# Mutating an antibody Fv against a phage helix-turn-helix protein

The target was a helix-turn-helix DNA binding domain protein from unclassified Caudoviricetes, possibly a single domain of it: MTMKSEIIDAIKRSGGAPMTSDEIIEQVHQQSGISWKRSSIRKALGTLVTNGQVVNLCRDPETGVHVTSPCTYGAAS

The starting binder was an antibody Fv: VH: QVQLVQSGPEVKKPGASVKVSCKASGYTSTKYFISWVRQAPGQGLEWLGWILPGVGVKNYAQKFQGRVTMTTDTSTSTASMELRSLRSDDTAVYYCARIEALLVDKREKMLTLTLLPWGQGTLVTVSS VL: DIQMTQSPVSLSASVGDRVTITCRASQSIGKNLNWYQQKPGRAPKLLIYYADNLHTGGPSRFSGRGSETEFSLTISSLQPEDFATYYCQQNYTYSFTFGQGTKLEIK

Predicted starting complex, target first:
Amino acid sequence: MTMKSEIIDAIKRSGGAPMTSDEIIEQVHQQSGISWKRSSIRKALGTLVTNGQVVNLCRDPETGVHVTSPCTYGAAS
Amino acid sequence: QVQLVQSGPEVKKPGASVKVSCKASGYTSTKYFISWVRQAPGQGLEWLGWILPGVGVKNYAQKFQGRVTMTTDTSTSTASMELRSLRSDDTAVYYCARIEALLVDKREKMLTLTLLPWGQGTLVTVSS
Amino acid sequence: DIQMTQSPVSLSASVGDRVTITCRASQSIGKNLNWYQQKPGRAPKLLIYYADNLHTGGPSRFSGRGSETEFSLTISSLQPEDFATYYCQQNYTYSFTFGQGTKLEIK
């Protein structure tokens, strides 16, 4: 069980509804029983976004603009 | 510039399913979501969910989890919403709308999400 | 989920009146609130975005204000074409929640 797989599982658990990074961290801790550092989970989340496995819904990487809504993350299909 | 054209009215019996389609015309960006909203006769607007075309990220309103499926076909610029296990209280006009980002702070490059444009609506009648 | 509560549910007013409609959020949403106008038989139309920005082409008699949990839409001098139902909508979360609507009738 990898940290990255736990992150993807957390995002997909609630019917795939997008989650904030804080919600992901809490869900990963609960489902895995492992107390990974919050900064490590955020770093792994960033890698998953770079790799296209997760989408950051508040930022447009092509233009550098962002939306006023808090950032949430969805799992790519 | 963008127009959303929806499929025609539907009459269904309780227990059936309905699929409403929404086709975008004109030049479009697919960076932002297609949202579905319904309005029962004499009632307010009720958000059903959205889908991000291409990548398929979705968010359904909790009330409709398990009964709704939203899909897109990017080759035809068409979004679809299927509602299953229909009940008489699902009688409504169903709208599609794009989630459009409008500038609110040029210096900080900040945008806010809105619903525009809207499709013309599709009446779905569920009667025994 | 964030609940949006509008008041009044309906009102009647005369041409030339100043009208104010309110919207309350169940939690702080910053300025993440839009207003829509819907005329009978038509799709809603964006009127105000981000609490206080009038959408392009909207009449200047419309204004929005508020932040956090309390918001209002004001029509400074009511016109006959303003007969409609008005909805607020939060976009603080990606689960966009509408208020129940305010029906404005012109005497």
């Amino acid at each position: 069980m990898t940290m990255k797989s736990e992150i993807i599982d957390a995002i997909k658990r609630s019917g795939g509804a997008p989650m904030t990074s804080d919600e992901i961290i809490e869900q990963v801790h609960q489902q895995s029983g492992i107390s990974w550092k919050r900064s490590s989970i955020r770093k792994a989340l960033g890698t998953l976004v770079t790799n296209g496995q997760v989408v950051n819904l508040c930022r447009d990487p092509e233009t550098g603009v962002h939306v006023t809504s808090p950032c949430t993350y969805g799992a790519a299909s | 510039q963008v127009q959303l054209v929806q499929s025609g009215p539907e009459v269904k019996k309780p227990g059936a399913s309905v699929k409403v389609s929404c086709k975008a015309s004109g030049y479009t960006s697919t960076k932002y979501f297609i949202s579905w909203v319904r309005q029962a006769p004499g009632q307010g607007l009720e958000w059903l969910g959205w889908i991000l075309p291409g990548v398929g990220v979705k968010n359904y309103a909790q009330k409709f989890q398990g009964r709704v499926t939203m899909t897109t076909d990017t080759s035809t610029s068409t979004a679809s919403m299927e509602l299953r296990s229909l009940r008489s209280d699902d009688t409504a006009v169903y709208y599609c709308a794009r989630i459009e980002a409008l500038l609110v702070d040029k210096r900080e490059k900040m945008l806010t999400l809105t619903l525009l444009p809207w499709g013309q609506g599709t009446l779905v009648t569920v009667s025994s | 989920d964030i609940q949006m509560t509008q008041s009044p549910v309906s009102l009647s007013a005369s041409v030339g009146d100043r009208v104010t409609i309110t919207c309350r959020a169940s939690q702080s949403i910053g300025k993440n609130l839009n207003w829509y106008q819907q005329k009978p038989g038509r799709a809603p139309k964006l009127l105000i975005y981000y609490a206080d920005n009038l959408h392009t082409g909207g009449p200047s008699r419309f204004s929005g204000r508020g932040s956090e949990t309390e918001f209002s839409l004001t029509i400074s001098s009511l016109q006959p074409e303003d007969f409609a139902t008005y909805y607020c909508q939060q976009n603080y979360t990606y689960s966009f929640t509408f208020g129940q609507g305010t029906k404005l009738e012109i005497k």

H: and L: mark the binder's heavy and light chains, each numbered sequentially; unprefixed residues belong to the target. All structures and binding outcomes were computed, not measured.

The site was mostly loop. CDR-H2 covered Pro18, Leu57 and the strand residues Val55 and Gly74, while CDR-H3 ran alongside Gly64 to Thr68, bonding backbone to backbone. The light chain met Leu57, Thr68 to Pro70 and Thr72, and H:Lys31 formed a salt bridge with Glu62. Each step was compared with the baseline, the best design up to that point.

## 1. L:Tyr94Leu

In CDR-L3, L:Tyr94 lay against Leu57, Ser69 and Thr72 and hydrogen-bonded to the Leu57 backbone. L:Tyr94Leu was likely a better binder than the starting design and became the baseline. Leucine kept only the packing on Leu57. That is a natural hydrophobic pairing, but the contacts did not explain why it should outweigh the losses.

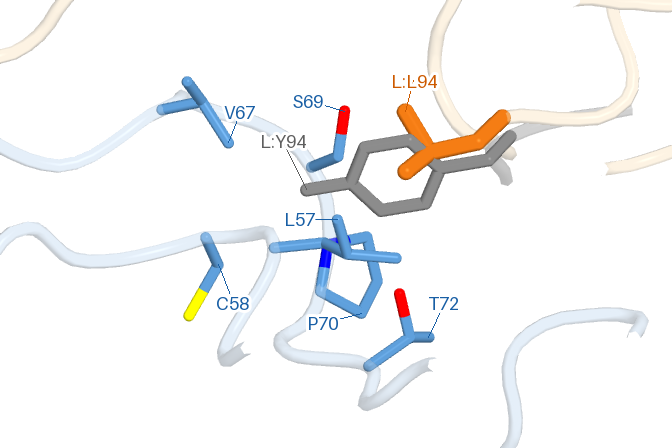
L:Tyr94Leu near Leu57, Ser69 and Thr72, with the old side chain gray, the new one orange and target residues blue. In every panel, a dashed line is a polar contact in that particular model; a bond that most other predictions lack is treated as absent in the text.

## 2. L:Tyr50Asn

The ring of L:Tyr50, in CDR-L2, rested on Thr68. In the presence of L:Tyr50Asn, predicted binding was greatly diminished, and the mutation was dropped. No reliable bound structure emerged. A small, polar asparagine probably could not replace the broad cover that an aromatic ring gave the threonine.

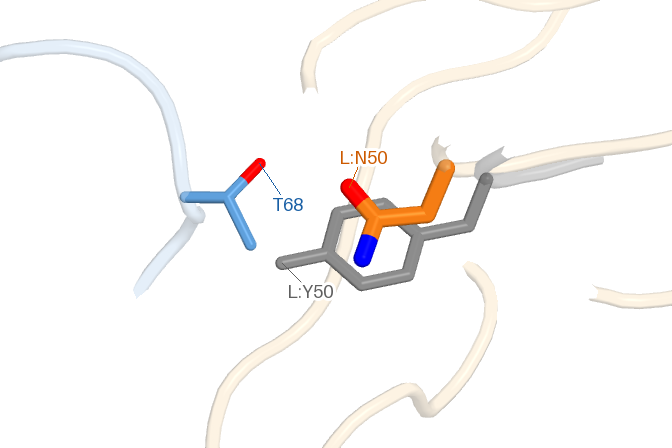
L:Tyr50Asn beside Thr68.

## 3. H:Thr112Ala + H:Leu113Lys + L:Leu94Phe

In CDR-H3, H:Thr112 hydrogen-bonded to Thr68 and H:Leu113 touched Val67; L:Leu94 sat on Leu57. This variant was predicted to bind far less tightly than the baseline and was discarded. Its placement on the target was uncertain. Removing a bonding hydroxyl or putting a charge beside a valine could each be costly, but no mutation could be singled out.

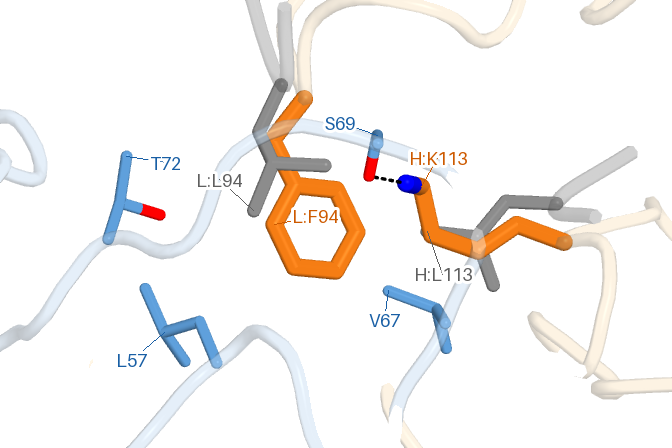
L:Leu94Phe and H:Leu113Lys with Leu57, Val67, Ser69 and Thr72.

## 4. H:Asn59Val + L:Asn32His

H:Asn59 of CDR-H2 lay over Ala17 and Pro18, while L:Asn32 of CDR-L1 both touched and hydrogen-bonded to Thr68. In this variant, the binder's modelled hold was much weaker, so the baseline stayed. The complex could not be modelled with confidence. Either asparagine may have mattered: valine is branched and nonpolar, and histidine places its bonding atoms differently.

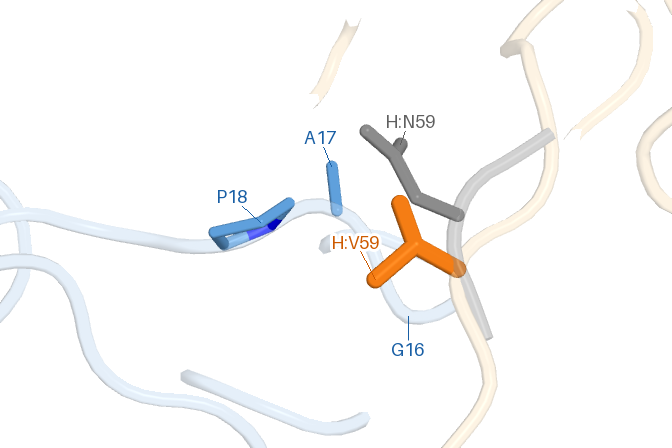
H:Asn59Val beside Gly16, Ala17 and Pro18.

## 5. H:Lys109Glu

H:Lys109 of CDR-H3 leaned on Gly64 and Val65 and shared a backbone hydrogen bond with His66. In this binder, H:Lys109Glu sharply reduced predicted binding and was not kept. It gave no dependable pose. While this position was closely engaged, a negative charge may have sat poorly near the loop bearing Asp60 and Glu62, although the contacts did not establish that.

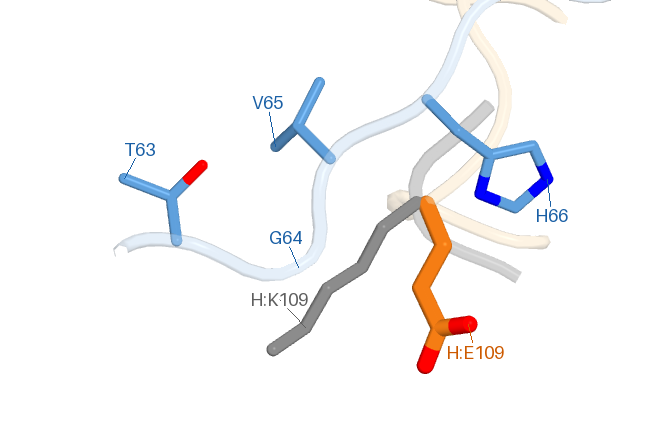
H:Lys109Glu laid onto the earlier design's pose, with Thr63, Gly64, Val65 and His66.

## 6. H:Lys58Arg + L:Leu94Trp

H:Lys58 of CDR-H2 only grazed Gly16 to Pro18, and L:Leu94 touched Leu57. The double mutant was likely a better binder and became the baseline.

L:Trp94 spanned Pro18 and Leu57 and hydrogen-bonded to Ser69, while H:Arg58 merely brushed Gly16 and Ser77. An indole offers both a wide nonpolar face and a hydrogen-bond donor, making it a plausible contributor, though it was not tested alone. CDR-H1 gained packing on Pro61 and Glu62. Meanwhile H:Lys109 lost its packing on Val65 and its bond to His66, and H:Leu113 left Val67.

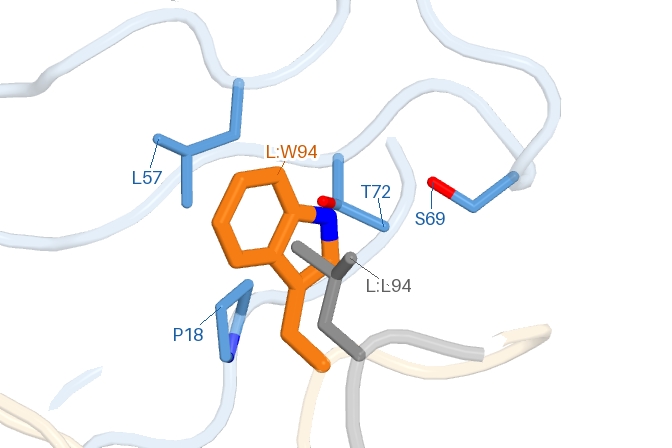
L:Leu94Trp among Pro18, Leu57, Ser69 and Thr72.

## 7. H:Val55Ala + H:Val57Ile

Both valines belonged to CDR-H2. H:Val55 touched the target's Val55 and Ala76, and H:Val57 touched the target's Val55 and Gly74. With these mutations, predicted binding was diminished, and neither was retained.

H:Ala55 made a backbone hydrogen bond to Ser77, but H:Ile57 only skimmed Pro18 and Leu57. Other contacts with Gly16, Pro61 and Glu62 disappeared. The valine pair probably fitted the strand surface better than one smaller and one larger side chain.

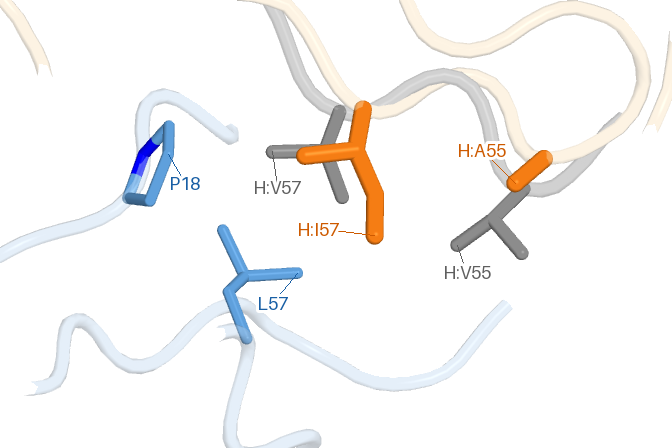
H:Val57Ile and H:Val55Ala with Pro18 and Leu57, the old binder laid onto the new pose.

## 8. H:Leu52Ile + L:Asn32Met

H:Leu52 of CDR-H2 rested on Pro61, and L:Asn32 still bonded to Thr68. The variant was predicted to bind far less tightly and was set aside. No convincing complex was obtained. Methionine cannot reproduce an amide's hydrogen bonding, and this second loss involving L:Asn32 suggested that the residue mattered. Both times, however, another mutation accompanied it.

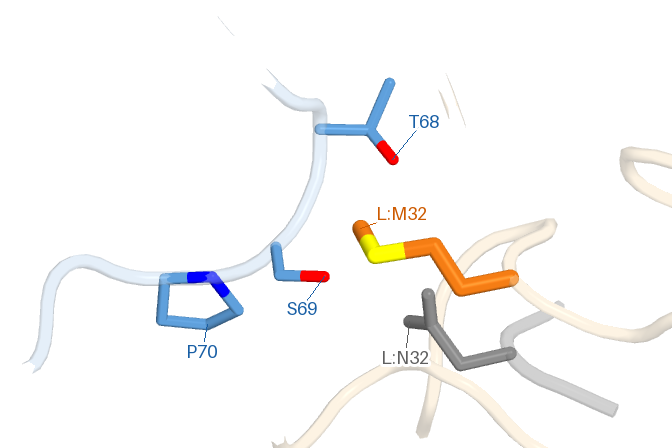
L:Asn32Met beside Thr68, Ser69 and Pro70.

## 9. H:Tyr27Ile + H:Leu52Tyr

H:Tyr27 of CDR-H1 had no lasting target contact, whereas H:Leu52 touched Pro61. The variant's computed hold was essentially unchanged, and the baseline remained.

H:Ile27 stayed off the target, while H:Tyr52 reached both Pro61 and the target's Val55. L:Trp94 gained a bond to the Leu57 backbone, but contacts with Gly16, Ala17 and Glu62 were lost. Position H:52 apparently had room for a ring, with gains and losses perhaps cancelling.

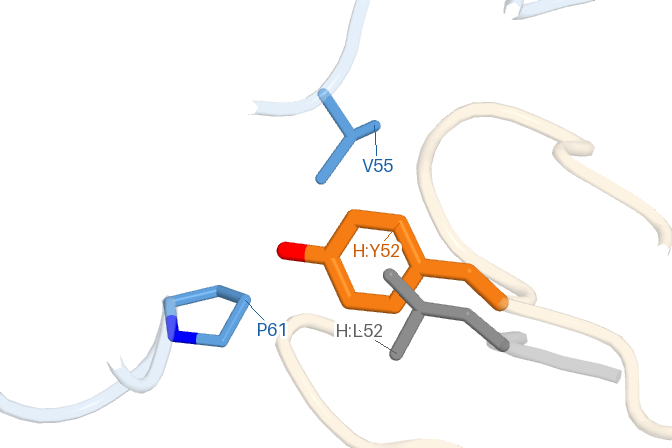
H:Leu52Tyr with the target's Val55 and Pro61.

## 10. H:Arg58Asn + L:Ser95Ala

H:Arg58 brushed Gly16 and Ser77, and L:Ser95 of CDR-L3 brushed Ala17. Together the mutations reduced predicted binding and were rejected.

H:Asn58 lay loosely along Gly15 to Ala17, and L:Ala95 had no persistent contact. Packing on Gly16, Pro61 and Glu62 was lost elsewhere. Such faint original contacts explained little, though a shift in how the loops sat was possible.

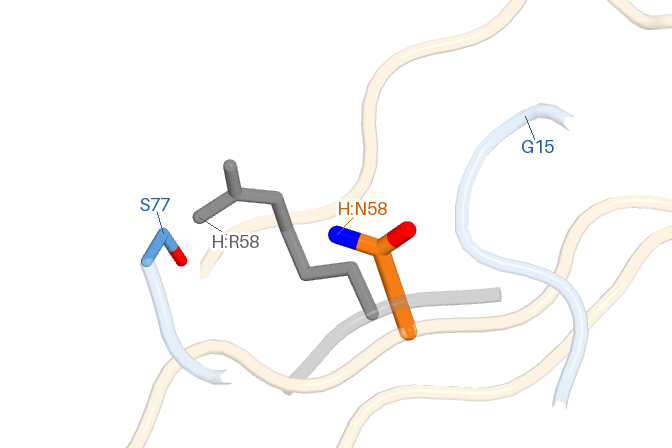
H:Arg58Asn with Gly15 and Ser77.

## 11. H:Arg107Pro + H:Lys109Glu + L:Tyr92Phe

H:Arg107 of CDR-H3 made no steady contact, H:Lys109 now only grazed Val65 and His66, and L:Tyr92 of CDR-L3 lay on Pro70. The triple mutant was likely on par with the baseline and was not adopted.

H:Pro107 stayed clear, H:Glu109 grazed Val65, and L:Phe92 still covered Pro70, as aromatic rings readily do with proline. The glutamate that was so costly in step 5 was tolerated here, perhaps because H:109 had loosened from the target in step 6.

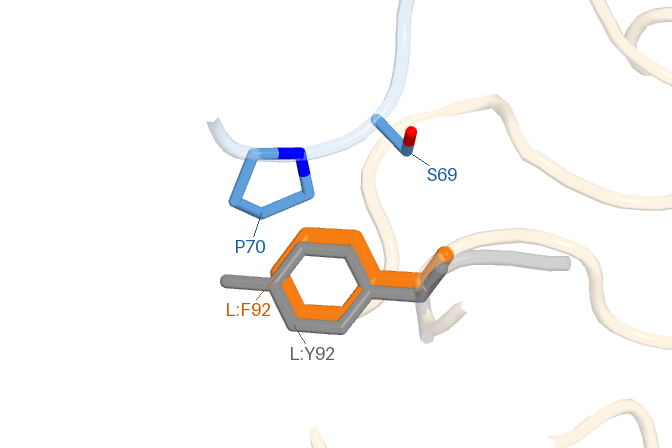
L:Tyr92Phe beside Ser69 and Pro70.

## 12. H:Ala101Leu + H:Asp105Gly + L:Asn91Ser

In CDR-H3, H:Ala101 touched Asp60 and H:Asp105 had no stable contact; L:Asn91 of CDR-L3 skimmed Ser69. With these mutations, predicted binding was enhanced, and all three entered the baseline.

The new residues did little directly: H:Leu101 grazed Asp60, L:Ser91 grazed Ser69, and H:Gly105 stayed off the target. Elsewhere, L:Asn32 added a hydrogen bond to the Thr68 backbone, H:Leu52 moved from Pro61 to the target's Val55, and CDR-H1 lost some packing on Pro61 and Glu62. The benefit may have come from resettled loops, and could not be assigned to one mutation.

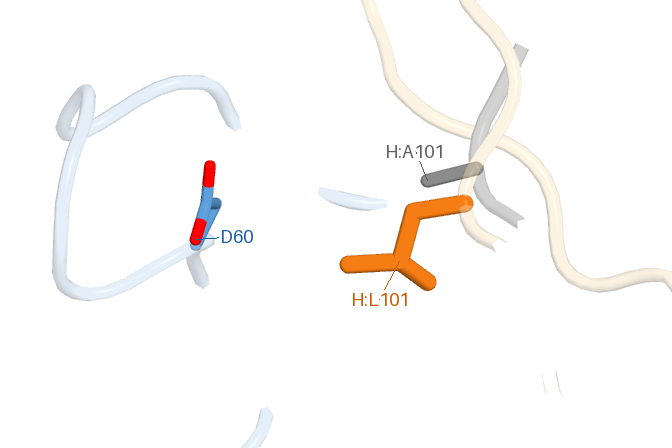
H:Ala101Leu beside Asp60.

## 13. H:Asn59Gly + H:Leu103His + L:Tyr92Arg

H:Asn59 covered Gly16 to Pro18 and hydrogen-bonded to the Ala17 backbone. H:Leu103 of CDR-H3 had no regular contact, and L:Tyr92 rested on Pro70. The variant was expected to bind far less tightly, leaving the baseline in place. No trustworthy pose resulted. Losing the asparagine side chain or the ring over Pro70 was a plausible cause, but their effects were not separated.

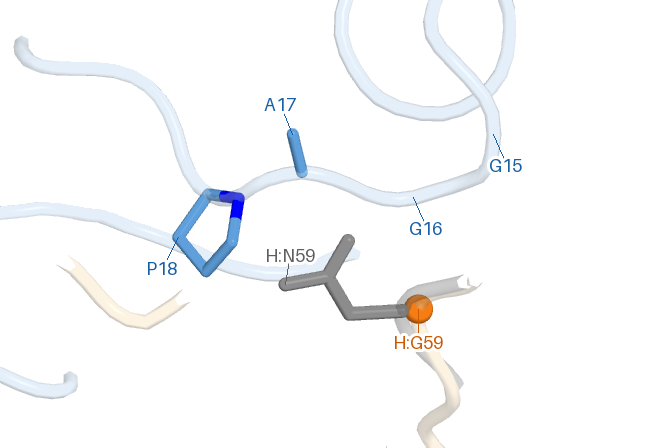
H:Asn59Gly laid onto the earlier design's pose, with Gly15, Gly16, Ala17 and Pro18.

## 14. H:Leu103Pro + H:Leu116Ala

Neither of these CDR-H3 leucines consistently touched the target. The variant's predicted hold was about the same, and it was not carried forward. The replacements also stayed clear. Added packing on Leu57 and Pro61 may have offset lost hydrogen bonds to the Ala17 and Thr68 backbones. Tolerance of proline at H:103 pointed toward the other two positions in step 13.

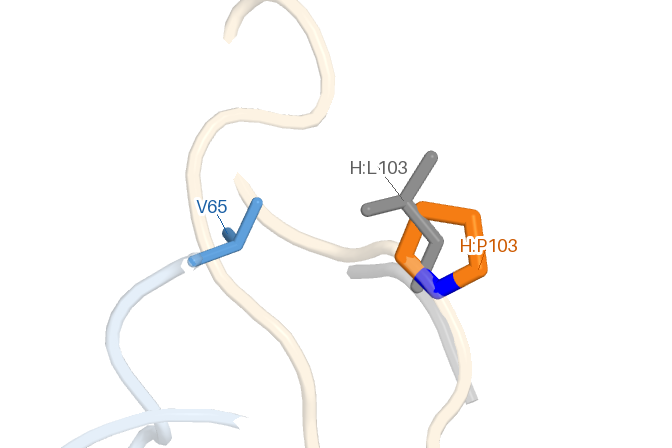
H:Leu103Pro with Val65.

## 15. H:Leu116Ala + L:Tyr92Phe

H:Leu116 lacked a steady contact, while L:Tyr92 covered Pro70. The pair did not appreciably alter predicted binding, so the baseline stood. H:Ala116 remained off the target, L:Phe92 kept the Pro70 contact, and H:Val55 gained a backbone bond with Ser77. As in step 11, the tyrosine hydroxyl seemed dispensable.

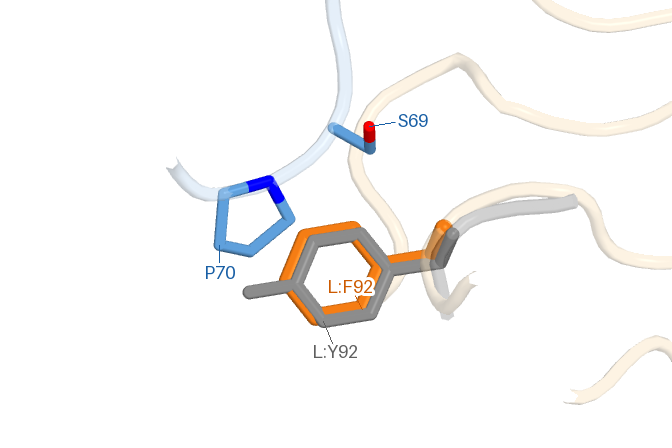
L:Tyr92Phe with Ser69 and Pro70.

## 16. H:Arg58Thr + H:Lys109Glu

By now H:Arg58 hydrogen-bonded to Ser77, while H:Lys109 only skimmed Val65. The variant was likely on par with the baseline and was not kept.

H:Thr58 lightly touched Gly16 and Ser77, and H:Glu109 skimmed Val65. CDR-H2 lost bonds to Ser77 and Ala17, but H:Trp50 gained packing on Leu57, and L:Ser91 and L:Tyr92 made backbone hydrogen bonds to Ser69. These changes may have balanced, and arginine at H:58 did not appear essential.

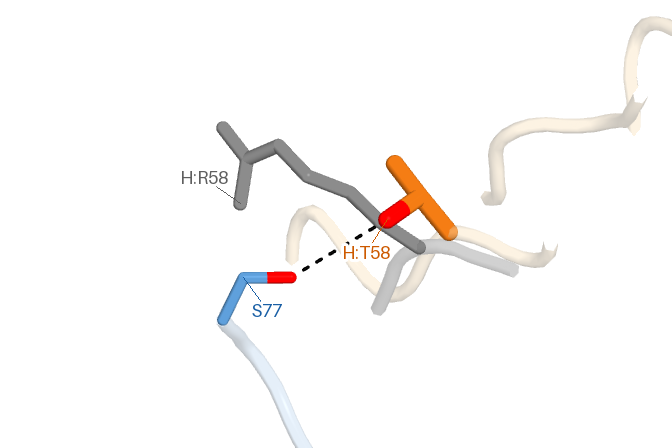
H:Arg58Thr beside Ser77.

## 17. H:Arg107Pro

H:Arg107 made no sustained contact with the target. In the presence of H:Arg107Pro alone, predicted binding appeared unaffected, and the baseline was retained. Proline made no contact either, although H:Leu52 lost its packing on the target's Val55. This part of CDR-H3 apparently needed neither the charge nor much backbone freedom.

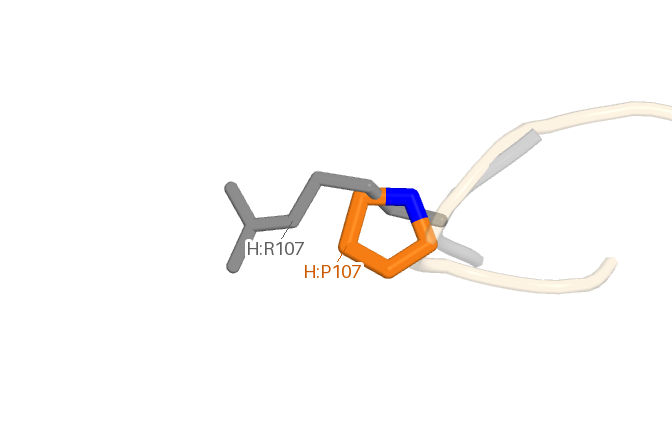
H:Arg107Pro, with no target residue close enough to be drawn.

## The resulting design and the target's preferences

The best design came from step 12: VH: QVQLVQSGPEVKKPGASVKVSCKASGYTSTKYFISWVRQAPGQGLEWLGWILPGVGVRNYAQKFQGRVTMTTDTSTSTASMELRSLRSDDTAVYYCARIELLLVGKREKMLTLTLLPWGQGTLVTVSS VL: DIQMTQSPVSLSASVGDRVTITCRASQSIGKNLNWYQQKPGRAPKLLIYYADNLHTGGPSRFSGRGSETEFSLTISSLQPEDFATYYCQQSYTWSFTFGQGTKLEIK

It differed from the start by H:Lys58Arg + H:Ala101Leu + H:Asp105Gly + L:Asn91Ser + L:Tyr94Trp. It was predicted to bind far better than the starting Fv, with moderate confidence in the modelled interface.

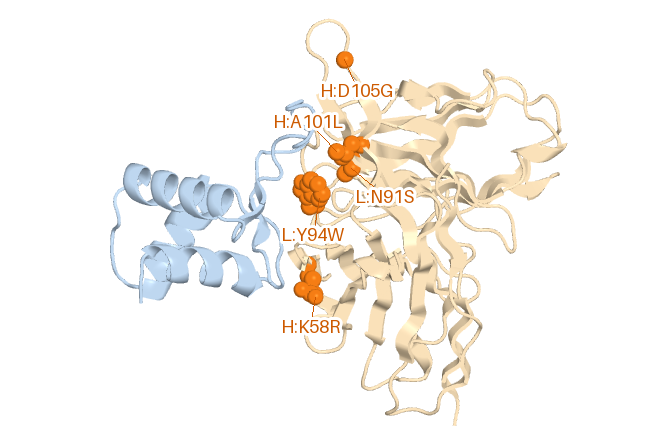
The final complex, with the target pale blue, the binder pale orange and side chains that differ from the start as orange spheres.

The predictions favored enclosing Thr68 with an aromatic ring at L:50 and compact hydrogen-bonding side chains at L:32 and H:112, while the H:Leu111 backbone paired with His66 and Thr68. Only the L:50 ring was tested in isolation.

They also favored nonpolar cover for Pro18 and Leu57, supplied by H:Phe33, H:Trp50 and L:Trp94, and a tyrosine or phenylalanine at L:92 over Pro70. In CDR-H2, valines at H:55 and H:57 suited the surface formed by the target's Val55 and Gly74 to Ala76, and asparagine at H:59 suited Gly16 to Pro18. Positions H:27, H:103, H:107 and H:116 lay off the interface and accepted some substitutions without a predicted gain.

The predictions argued against swapping the L:50 ring for a small polar residue, and against glutamate at H:109 while that position lay tight against the target. With less certainty, because the mutations came in groups, they disfavored replacing L:Asn32, H:Asn59 or H:Thr112, resizing the valine pair, and putting a positive charge against Val67 or Pro70.